The starting design is a nanobody that lies against its target, a DUF2087 domain-containing protein from Oscillospiraceae, mainly through CDR2 and CDR3.

Target sequence: MTAPELSAQEKERILRGAVSSLSPLRLKVLPSKTAKKLVVLEAVAELFYPGETYTQAEVNARLEEIYPDPVTLRRDLVDFHFLCRTSDGARYWRPEPMQK

Starting nanobody: QVQLVESGGGLVQAGGSLRLSCAASGRTDDLLTVGWFRQAPGKEREFVAAIILYIGLTYYADSVKGRFTISRDNAKNTVYLQMNSLKPEDTAVYYCAAIEKPSSEIPNEEVYDYWGQGTQVTVSS

A model of the two together, with the target as the first chain:
Amino acid sequence: MTAPELSAQEKERILRGAVSSLSPLRLKVLPSKTAKKLVVLEAVAELFYPGETYTQAEVNARLEEIYPDPVTLRRDLVDFHFLCRTSDGARYWRPEPMQK
Amino acid sequence: QVQLVESGGGLVQAGGSLRLSCAASGRTDDLLTVGWFRQAPGKEREFVAAIILYIGLTYYADSVKGRFTISRDNAKNTVYLQMNSLKPEDTAVYYCAAIEKPSSEIPNEEVYDYWGQGTQVTVSS
Repeated sequence: MTAPELSAQEKERILRGAVSSLSPLRLKVLPSKTAKKLVVLEAVAELFYPGETYTQAEVNARLEEIYPDPVTLRRDLVDFHFLCRTSDGARYWRPEPMQK
Repeated sequence: QVQLVESGGGLVQAGGSLRLSCAASGRTDDLLTVGWFRQAPGKEREFVAAIILYIGLTYYADSVKGRFTISRDNAKNTVYLQMNSLKPEDTAVYYCAAIEKPSSEIPNEEVYDYWGQGTQVTVSS
């Protein structure tokens, strides 16, 4: 079982290949390969504050500032566990890093 | 192809502890999640715990929260389930399982792509 073994320098290199801008974050491409996608999704997740909840529309609005297809980004964020949601999709939040 | 092998099961008195191991071999680089399920005789298999490998996020069934801890050792390609304060109702065959395709449905056994053979845990009073 392998966790990504990427250094901060390697993550930055991947991000530079996927973005048109880092600050503010703007994506030119959403990588299809899992290792690169995880790096990008981790960076995108920082748009959301721990301890806050968001509606689907609020999530989409923030993602639209980054990438023209916010629905694909939102789906990936949920599927790769960078965001959680209620089963009915009414609320979204960042998972807290919990060991309990 | 991925193979999962559980170990560490056995007989223990109530209140005791056991640590289960799940060793993975084969094409393990694409695994996203490892989980533990258990099945007592005559009952449906139920979710116990899972860890999202690349971020370390953990999930637990309510019945084990606070007593069981899932963890991993990437150098050994192994996931552990530390089981403390064991009760007779924890008696079951414990299965390790892994997800290769992304899914938010961690407690749902149907999303797990690979399964181990299981290890017996028996908790006596």

Residues are numbered sequentially along each chain, not by an antibody scheme. Both loops converge on target D79 to F82, where a helix gives way to a loop, and CDR2 also reaches target L38 and P95. Binder A24, V34, L53, N77 and V79 gather around target M1. All structures and effects of sequence changes here are inferred from prediction rather than measured. Each step modifies the incumbent, the best design so far.

We begin with Y to L at position 59, in CDR2, where tyrosine hydrogen-bonds to target H81. Should this be adopted, the target is predicted to be held more weakly. No reliable binding arrangement emerges. Leucine cannot make that bond, though one substitution cannot establish this as the cause.

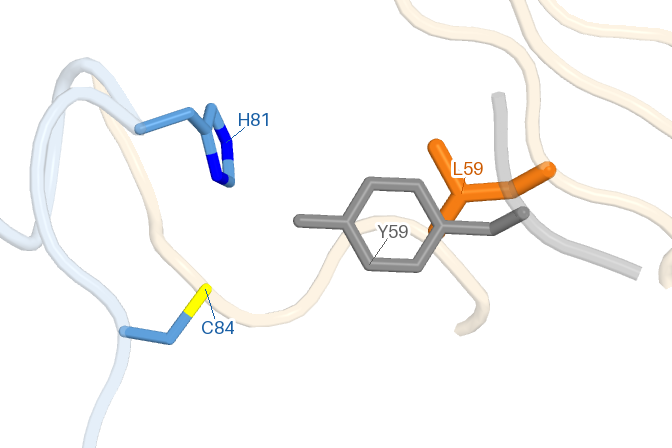
Y to L at position 59 near target H81 and C84, with the old side chain gray, the new one orange and target residues blue. Each close-up shows one of several predicted models, with close polar atoms joined by dashes; some don't hold up in repeat predictions, and the text doesn't count them.

Next come T to R at position 28 and D to Q at position 29, in CDR1. The threonine grazes target M1 and T2, the aspartate only T2. With both in place, the binder is predicted to underperform the incumbent. Its placement becomes uncertain; either longer side chain might crowd the target's N-terminus.

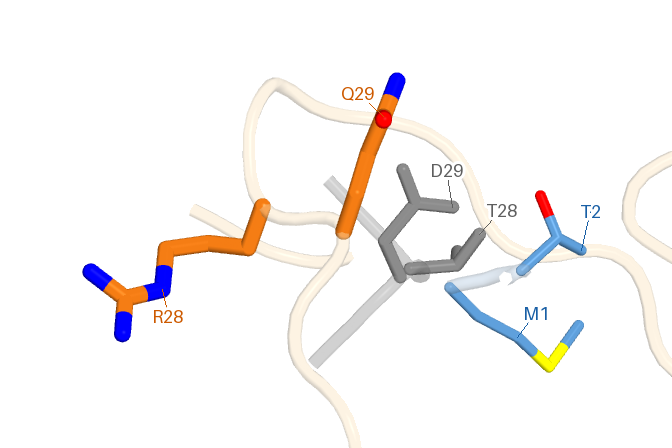
T to R at position 28 and D to Q at position 29, with target M1 and T2.

Now take Y to D at position 54, whose CDR2 ring rests against target L38 and F82. When this is modeled, the complex is destabilized, and no dependable arrangement is found. A short, charged side chain probably suits these hydrophobic partners poorly.

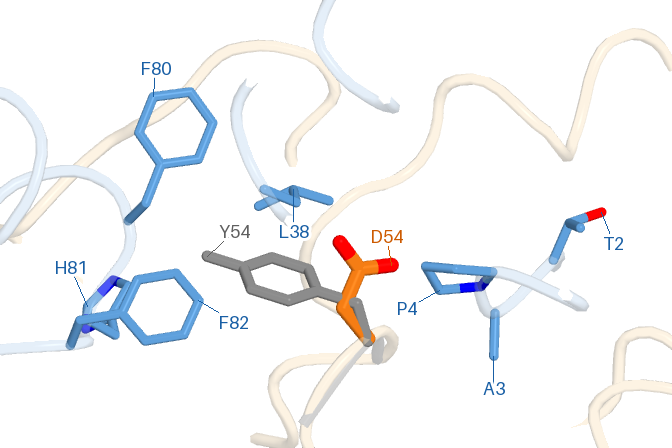
Y to D at position 54, overlaid on the earlier pose, near target L38, F80 and F82.

In CDR3, consider S to L at position 103, whose backbone hydrogen-bonds to target H81. Should leucine be adopted, a weaker hold is expected. The binder is no longer placed with certainty. Leucine retains the same backbone groups, so its bulk or hydrophobicity may be responsible.

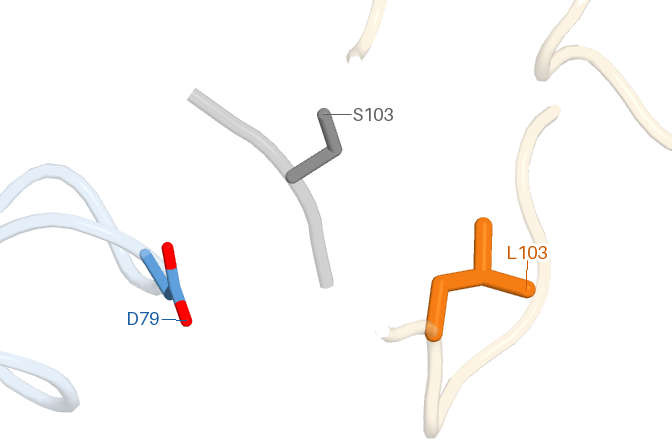
S to L at position 103, overlaid on the earlier pose, beside target D79.

Y to V at position 59 revisits the tyrosine bonded to target H81. With valine in place, the modeled binder roughly matches the incumbent, which stays. Valine makes no consistent target contact, so the hydrogen bond appears dispensable here. The contacts do not explain why leucine fares worse.

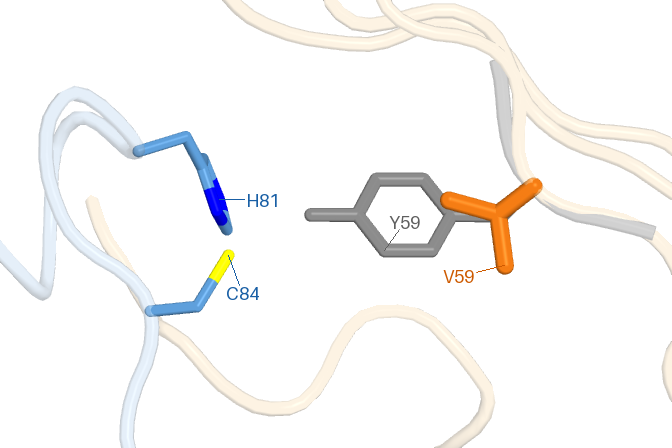
Y to V at position 59, with target H81 and C84.

The next substitution is I to R at position 55, a CDR2 residue lying against target H81 and F82. When it is modeled, the complex is greatly stabilized, and this design becomes the incumbent. Arginine stays against F82 and hydrogen-bonds to the H81 backbone. Elsewhere, binder T28, L57 and S104 gain contacts with target M1, P97 and V78, respectively. A long nonpolar stem ending in hydrogen-bond donors plausibly suits an aromatic ring beside an available backbone carbonyl.

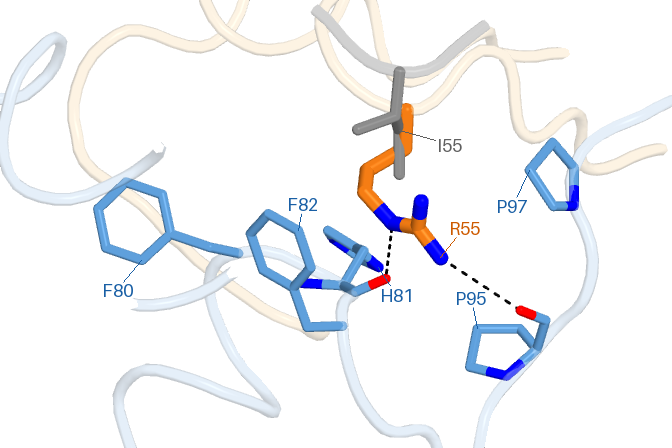
I to R at position 55, with target F80, H81, F82, P95 and P97.

We then pair R to K at position 55 with I to F at position 106, in CDR3. The arginine engages target H81 and F82, and the isoleucine touches H81. Should both be adopted, the predicted hold is far weaker. No trustworthy arrangement remains. Lysine keeps the charge without arginine's bonding geometry, while phenylalanine adds bulk; either could be at fault.

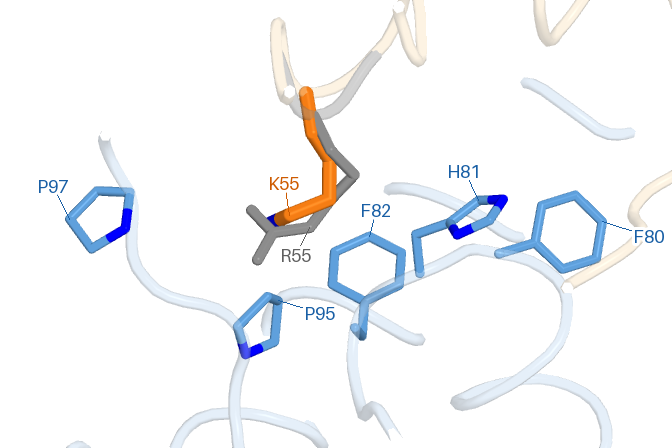
R to K at position 55, with target F80, H81, F82, P95 and P97.

Consider L to K at position 57, where CDR2 leans on target P95 and P97. With lysine in place, the binder is predicted to fall far below the incumbent. Its position is unresolved, perhaps because proline rings offer a nonpolar surface that cannot compensate a charge.

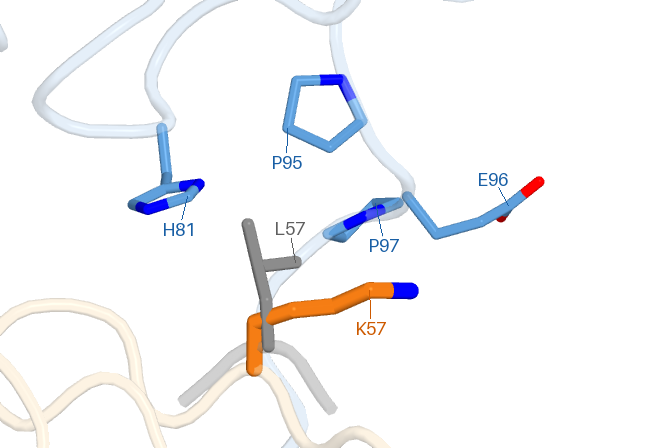
L to K at position 57, with target H81, P95, E96 and P97.

Another step combines R to Y at position 55 with G to W at position 56. The arginine bonds to target H81 and contacts F82, while the glycine has no regular partner. When the pair is modeled, the complex is severely destabilized, with no clear binding geometry. Losing arginine's bond or crowding CDR2 with large rings could each account for this.

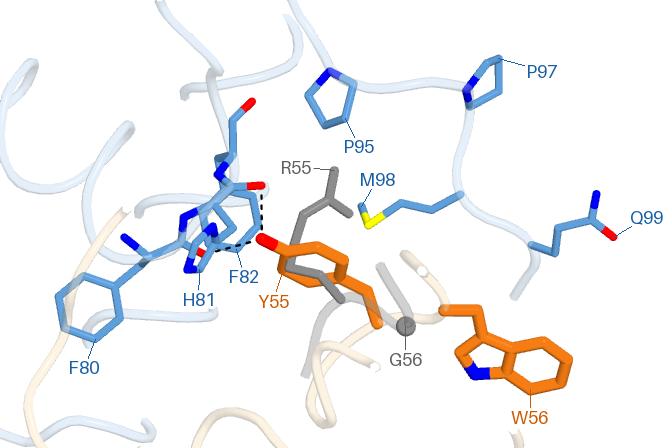
R to Y at position 55 and G to W at position 56, near target H81, F82, P97 and M98.

Now try D to S at position 29, which in this incumbent shares a backbone hydrogen bond with target A3. Should serine be adopted, the target is expected to be held about equally tightly, so aspartate stays. The bond survives, although binder V34 loses touch with target M1. The main chain seems to matter more here than the charge.

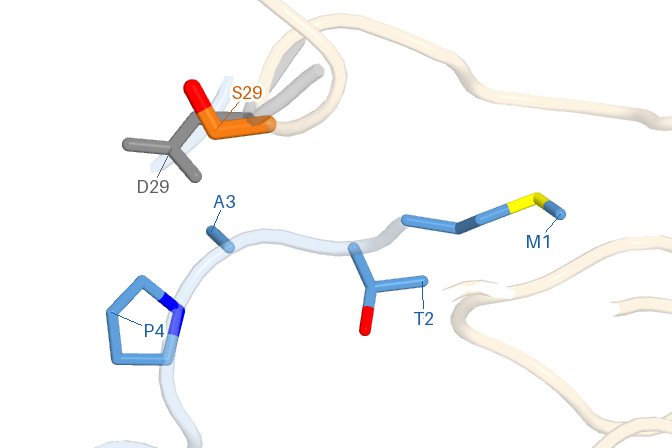
D to S at position 29, with target M1, T2, A3 and P4.

We return to Y to L at position 59, now with R55 present and the tyrosine both touching and hydrogen-bonding to target H81. With leucine in place, the modeled binder underperforms the incumbent. Leucine finds no lasting contact, and a new backbone bond between binder T28 and target T2 does not compensate. Given valine's earlier tolerance, side-chain shape may matter more than the lost bond.

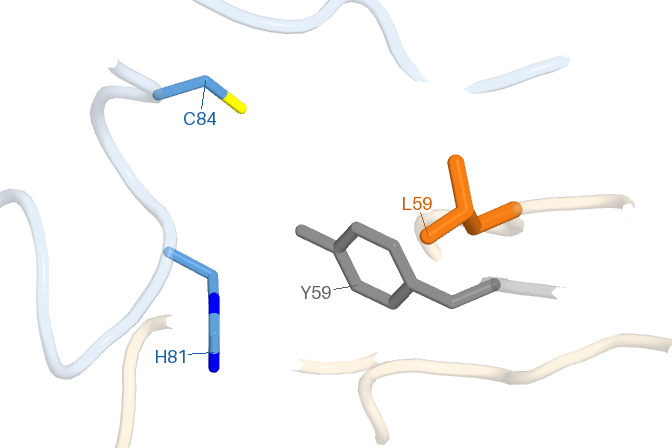
Y to L at position 59 in the R55 design, with target H81 and C84.

Next is Y to Q at position 54, replacing the ring against target L38 and F82. When this is modeled, the complex is strongly destabilized. Glutamine contacts target T2 and L38 but not F82, and binder T28 and V34 lose interactions with target M1. As with aspartate, a polar group seems a poor replacement for a broad aromatic face.

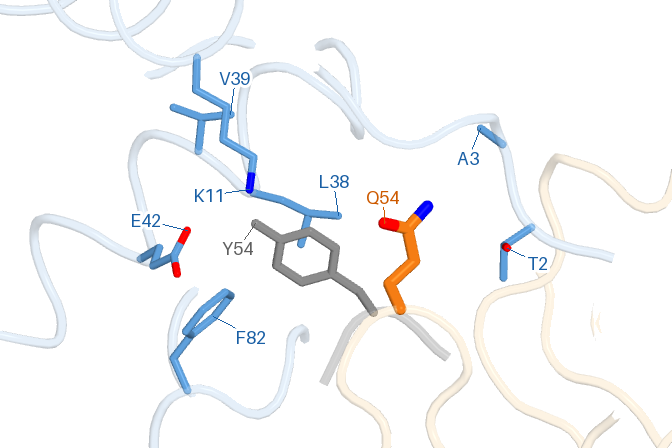
Y to Q at position 54, near target T2, L38 and F82.

Take T to F at position 28 together with Y to I at position 54. The threonine touches target M1 and bonds to its backbone; the tyrosine meets target L38 and F82. Should both be adopted, a much weaker hold is predicted, and the docking becomes indeterminate. Hydrophobicity alone may not suffice at 54, but phenylalanine also removes the hydroxyl at 28, so the blame cannot be assigned.

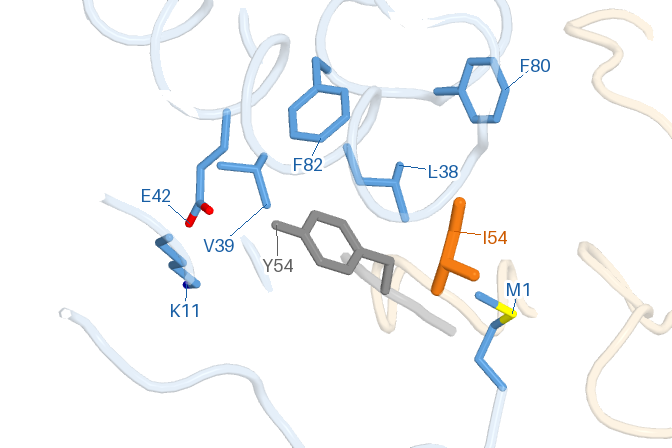
Y to I at position 54, near target L38, F80 and F82.

In CDR3, P to Y at position 107 replaces a residue with no persistent target contact. With tyrosine in place, the binder is predicted to outperform the incumbent and succeeds it, carrying R55 along. Tyrosine also stays clear of the target, but binder S103 gains a backbone hydrogen bond with target D79. The benefit may be indirect, with removal of proline letting the loop settle differently.

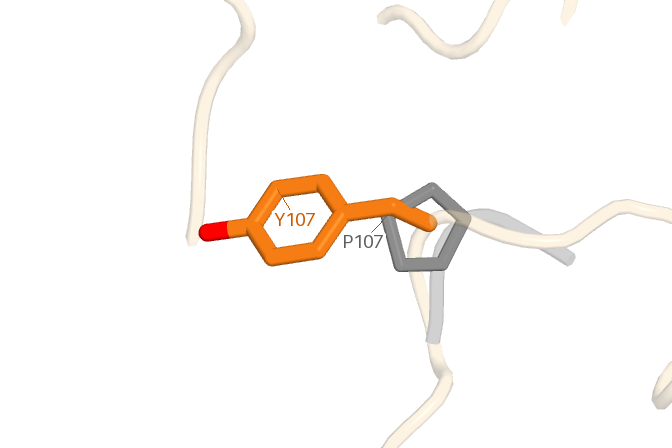
P to Y at position 107, with no target residue close enough to draw.

Now combine Y to F at position 54 with L to I at position 57. Here the tyrosine contacts target L38, F80 and F82 and bonds to the F80 backbone, while leucine spans target P95 to P97. When the pair is modeled, the complex is destabilized. Phenylalanine keeps the ring contacts without the bond, and isoleucine loses target E96, though binder Y59 gains target C84. Either loss might explain the decline.

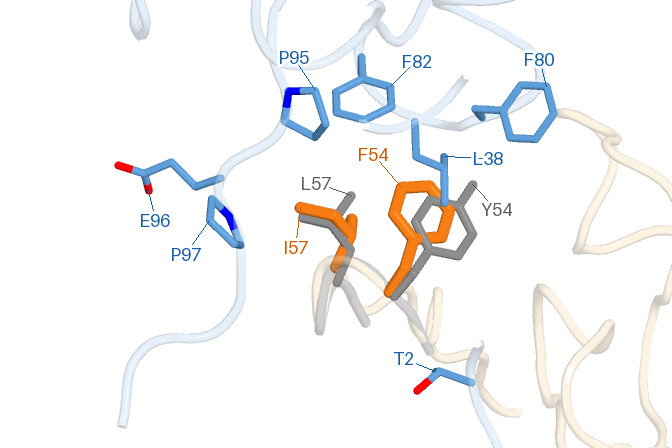
Y to F at position 54 and L to I at position 57, near target L38, F80, F82, P95 and P97.

Back in CDR1, we make D to G at position 29 and L to G at position 31. The aspartate brushes target M1 to A3; the leucine contacts M1 and bonds through its backbone to T2. Should both be adopted, the predicted hold weakens. Binder G29 disengages and G31 merely skims target T34. Binder R55 gains contact with target H81, but Y54 loses its F80 bond and F82 contact, and L57 loses P97. The glycines may loosen CDR1 enough to disturb CDR2.

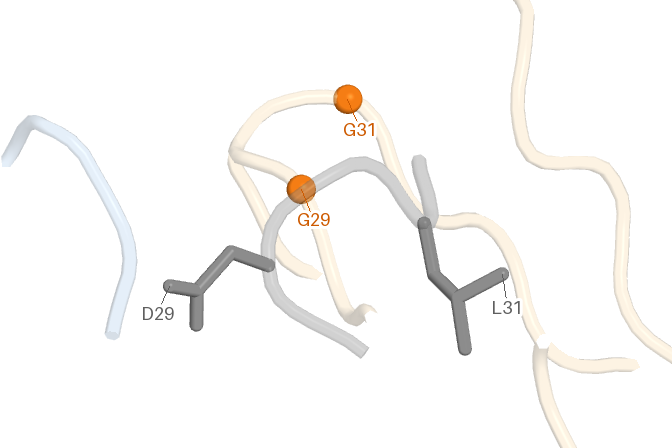
D to G at position 29 and L to G at position 31, with the old binder overlaid on the new pose and no target residue near enough to draw.

Consider S to W at position 103, whose backbone now bonds to target D79 and H81. With tryptophan in place, the modeled binder trails the incumbent. Both bonds persist, so the contacts do not explain the result, although leucine likewise suggests that large hydrophobic side chains are unwelcome.

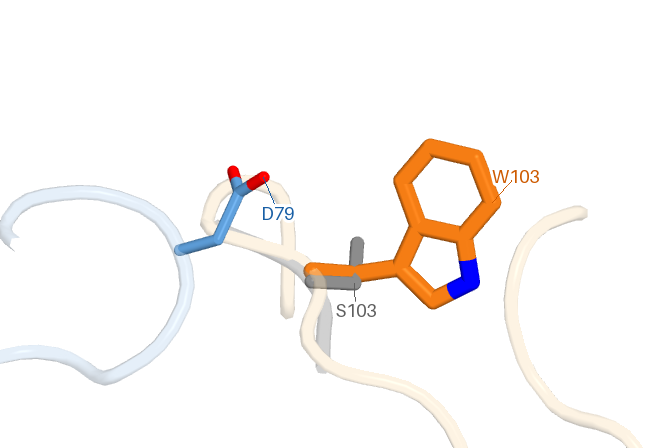
S to W at position 103, beside target D79.

We pair G to P at position 56 with S to T at position 103. The glycine lacks a stable partner, and the serine backbone bonds to target D79 and H81. When these are modeled, the complex is stabilized, giving a new incumbent. Threonine preserves both bonds. Proline rests against target P97 and forms a backbone hydrogen bond with M98, while binder L57 gives up P97. Proline may brace CDR2, and threonine remains small and polar, but neither can be credited alone.

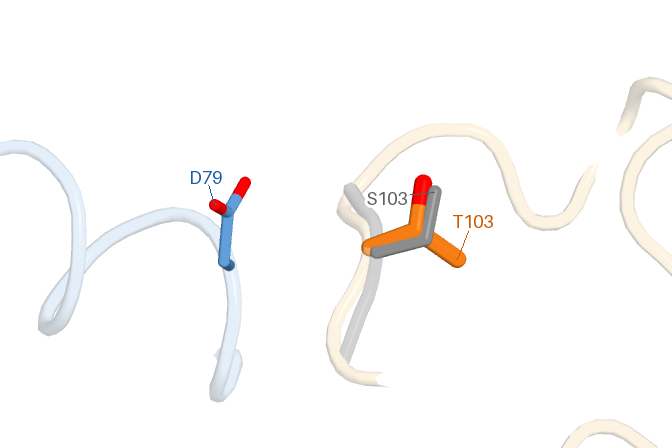
S to T at position 103, beside target D79.

The best design overall carries R55, P56, Y107 and T103. Its interface is confidently modeled, and it is predicted to bind far better than the start.

Final nanobody: QVQLVESGGGLVQAGGSLRLSCAASGRTDDLLTVGWFRQAPGKEREFVAAIILYRPLTYYADSVKGRFTISRDNAKNTVYLQMNSLKPEDTAVYYCAAIEKPTSEIYNEEVYDYWGQGTQVTVSS

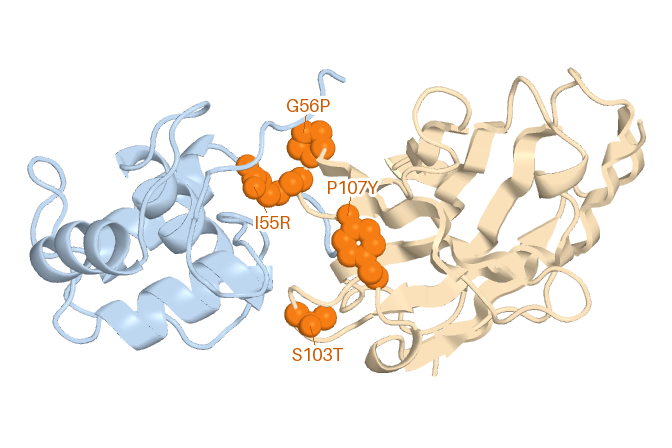
The final complex, with the target pale blue, the binder pale orange and side chains differing from the start as orange spheres.

The predictions favor a binder built around target D79 to F82. Binder position 54 prefers tyrosine, with its ring against target L38, F80 and F82 and its hydroxyl bonded to the F80 backbone. Position 55 prefers arginine, bonding to the target H81 backbone while lying against F82. Position 103 suits a small polar residue whose backbone meets target D79 and H81, and tyrosine at 107 seems to help indirectly. Proline at 56, tested only alongside T103, and leucine at 57 cover target P95, P97 and M98, while CDR1 and the framework enclose target M1.

The predictions disfavor aspartate or glutamine at binder position 54, lysine at 57, leucine at 59 and large hydrophobic residues at 103. Paired substitutions also caution, less conclusively, against replacing R55, enlarging position 28 or putting glycines at 29 and 31.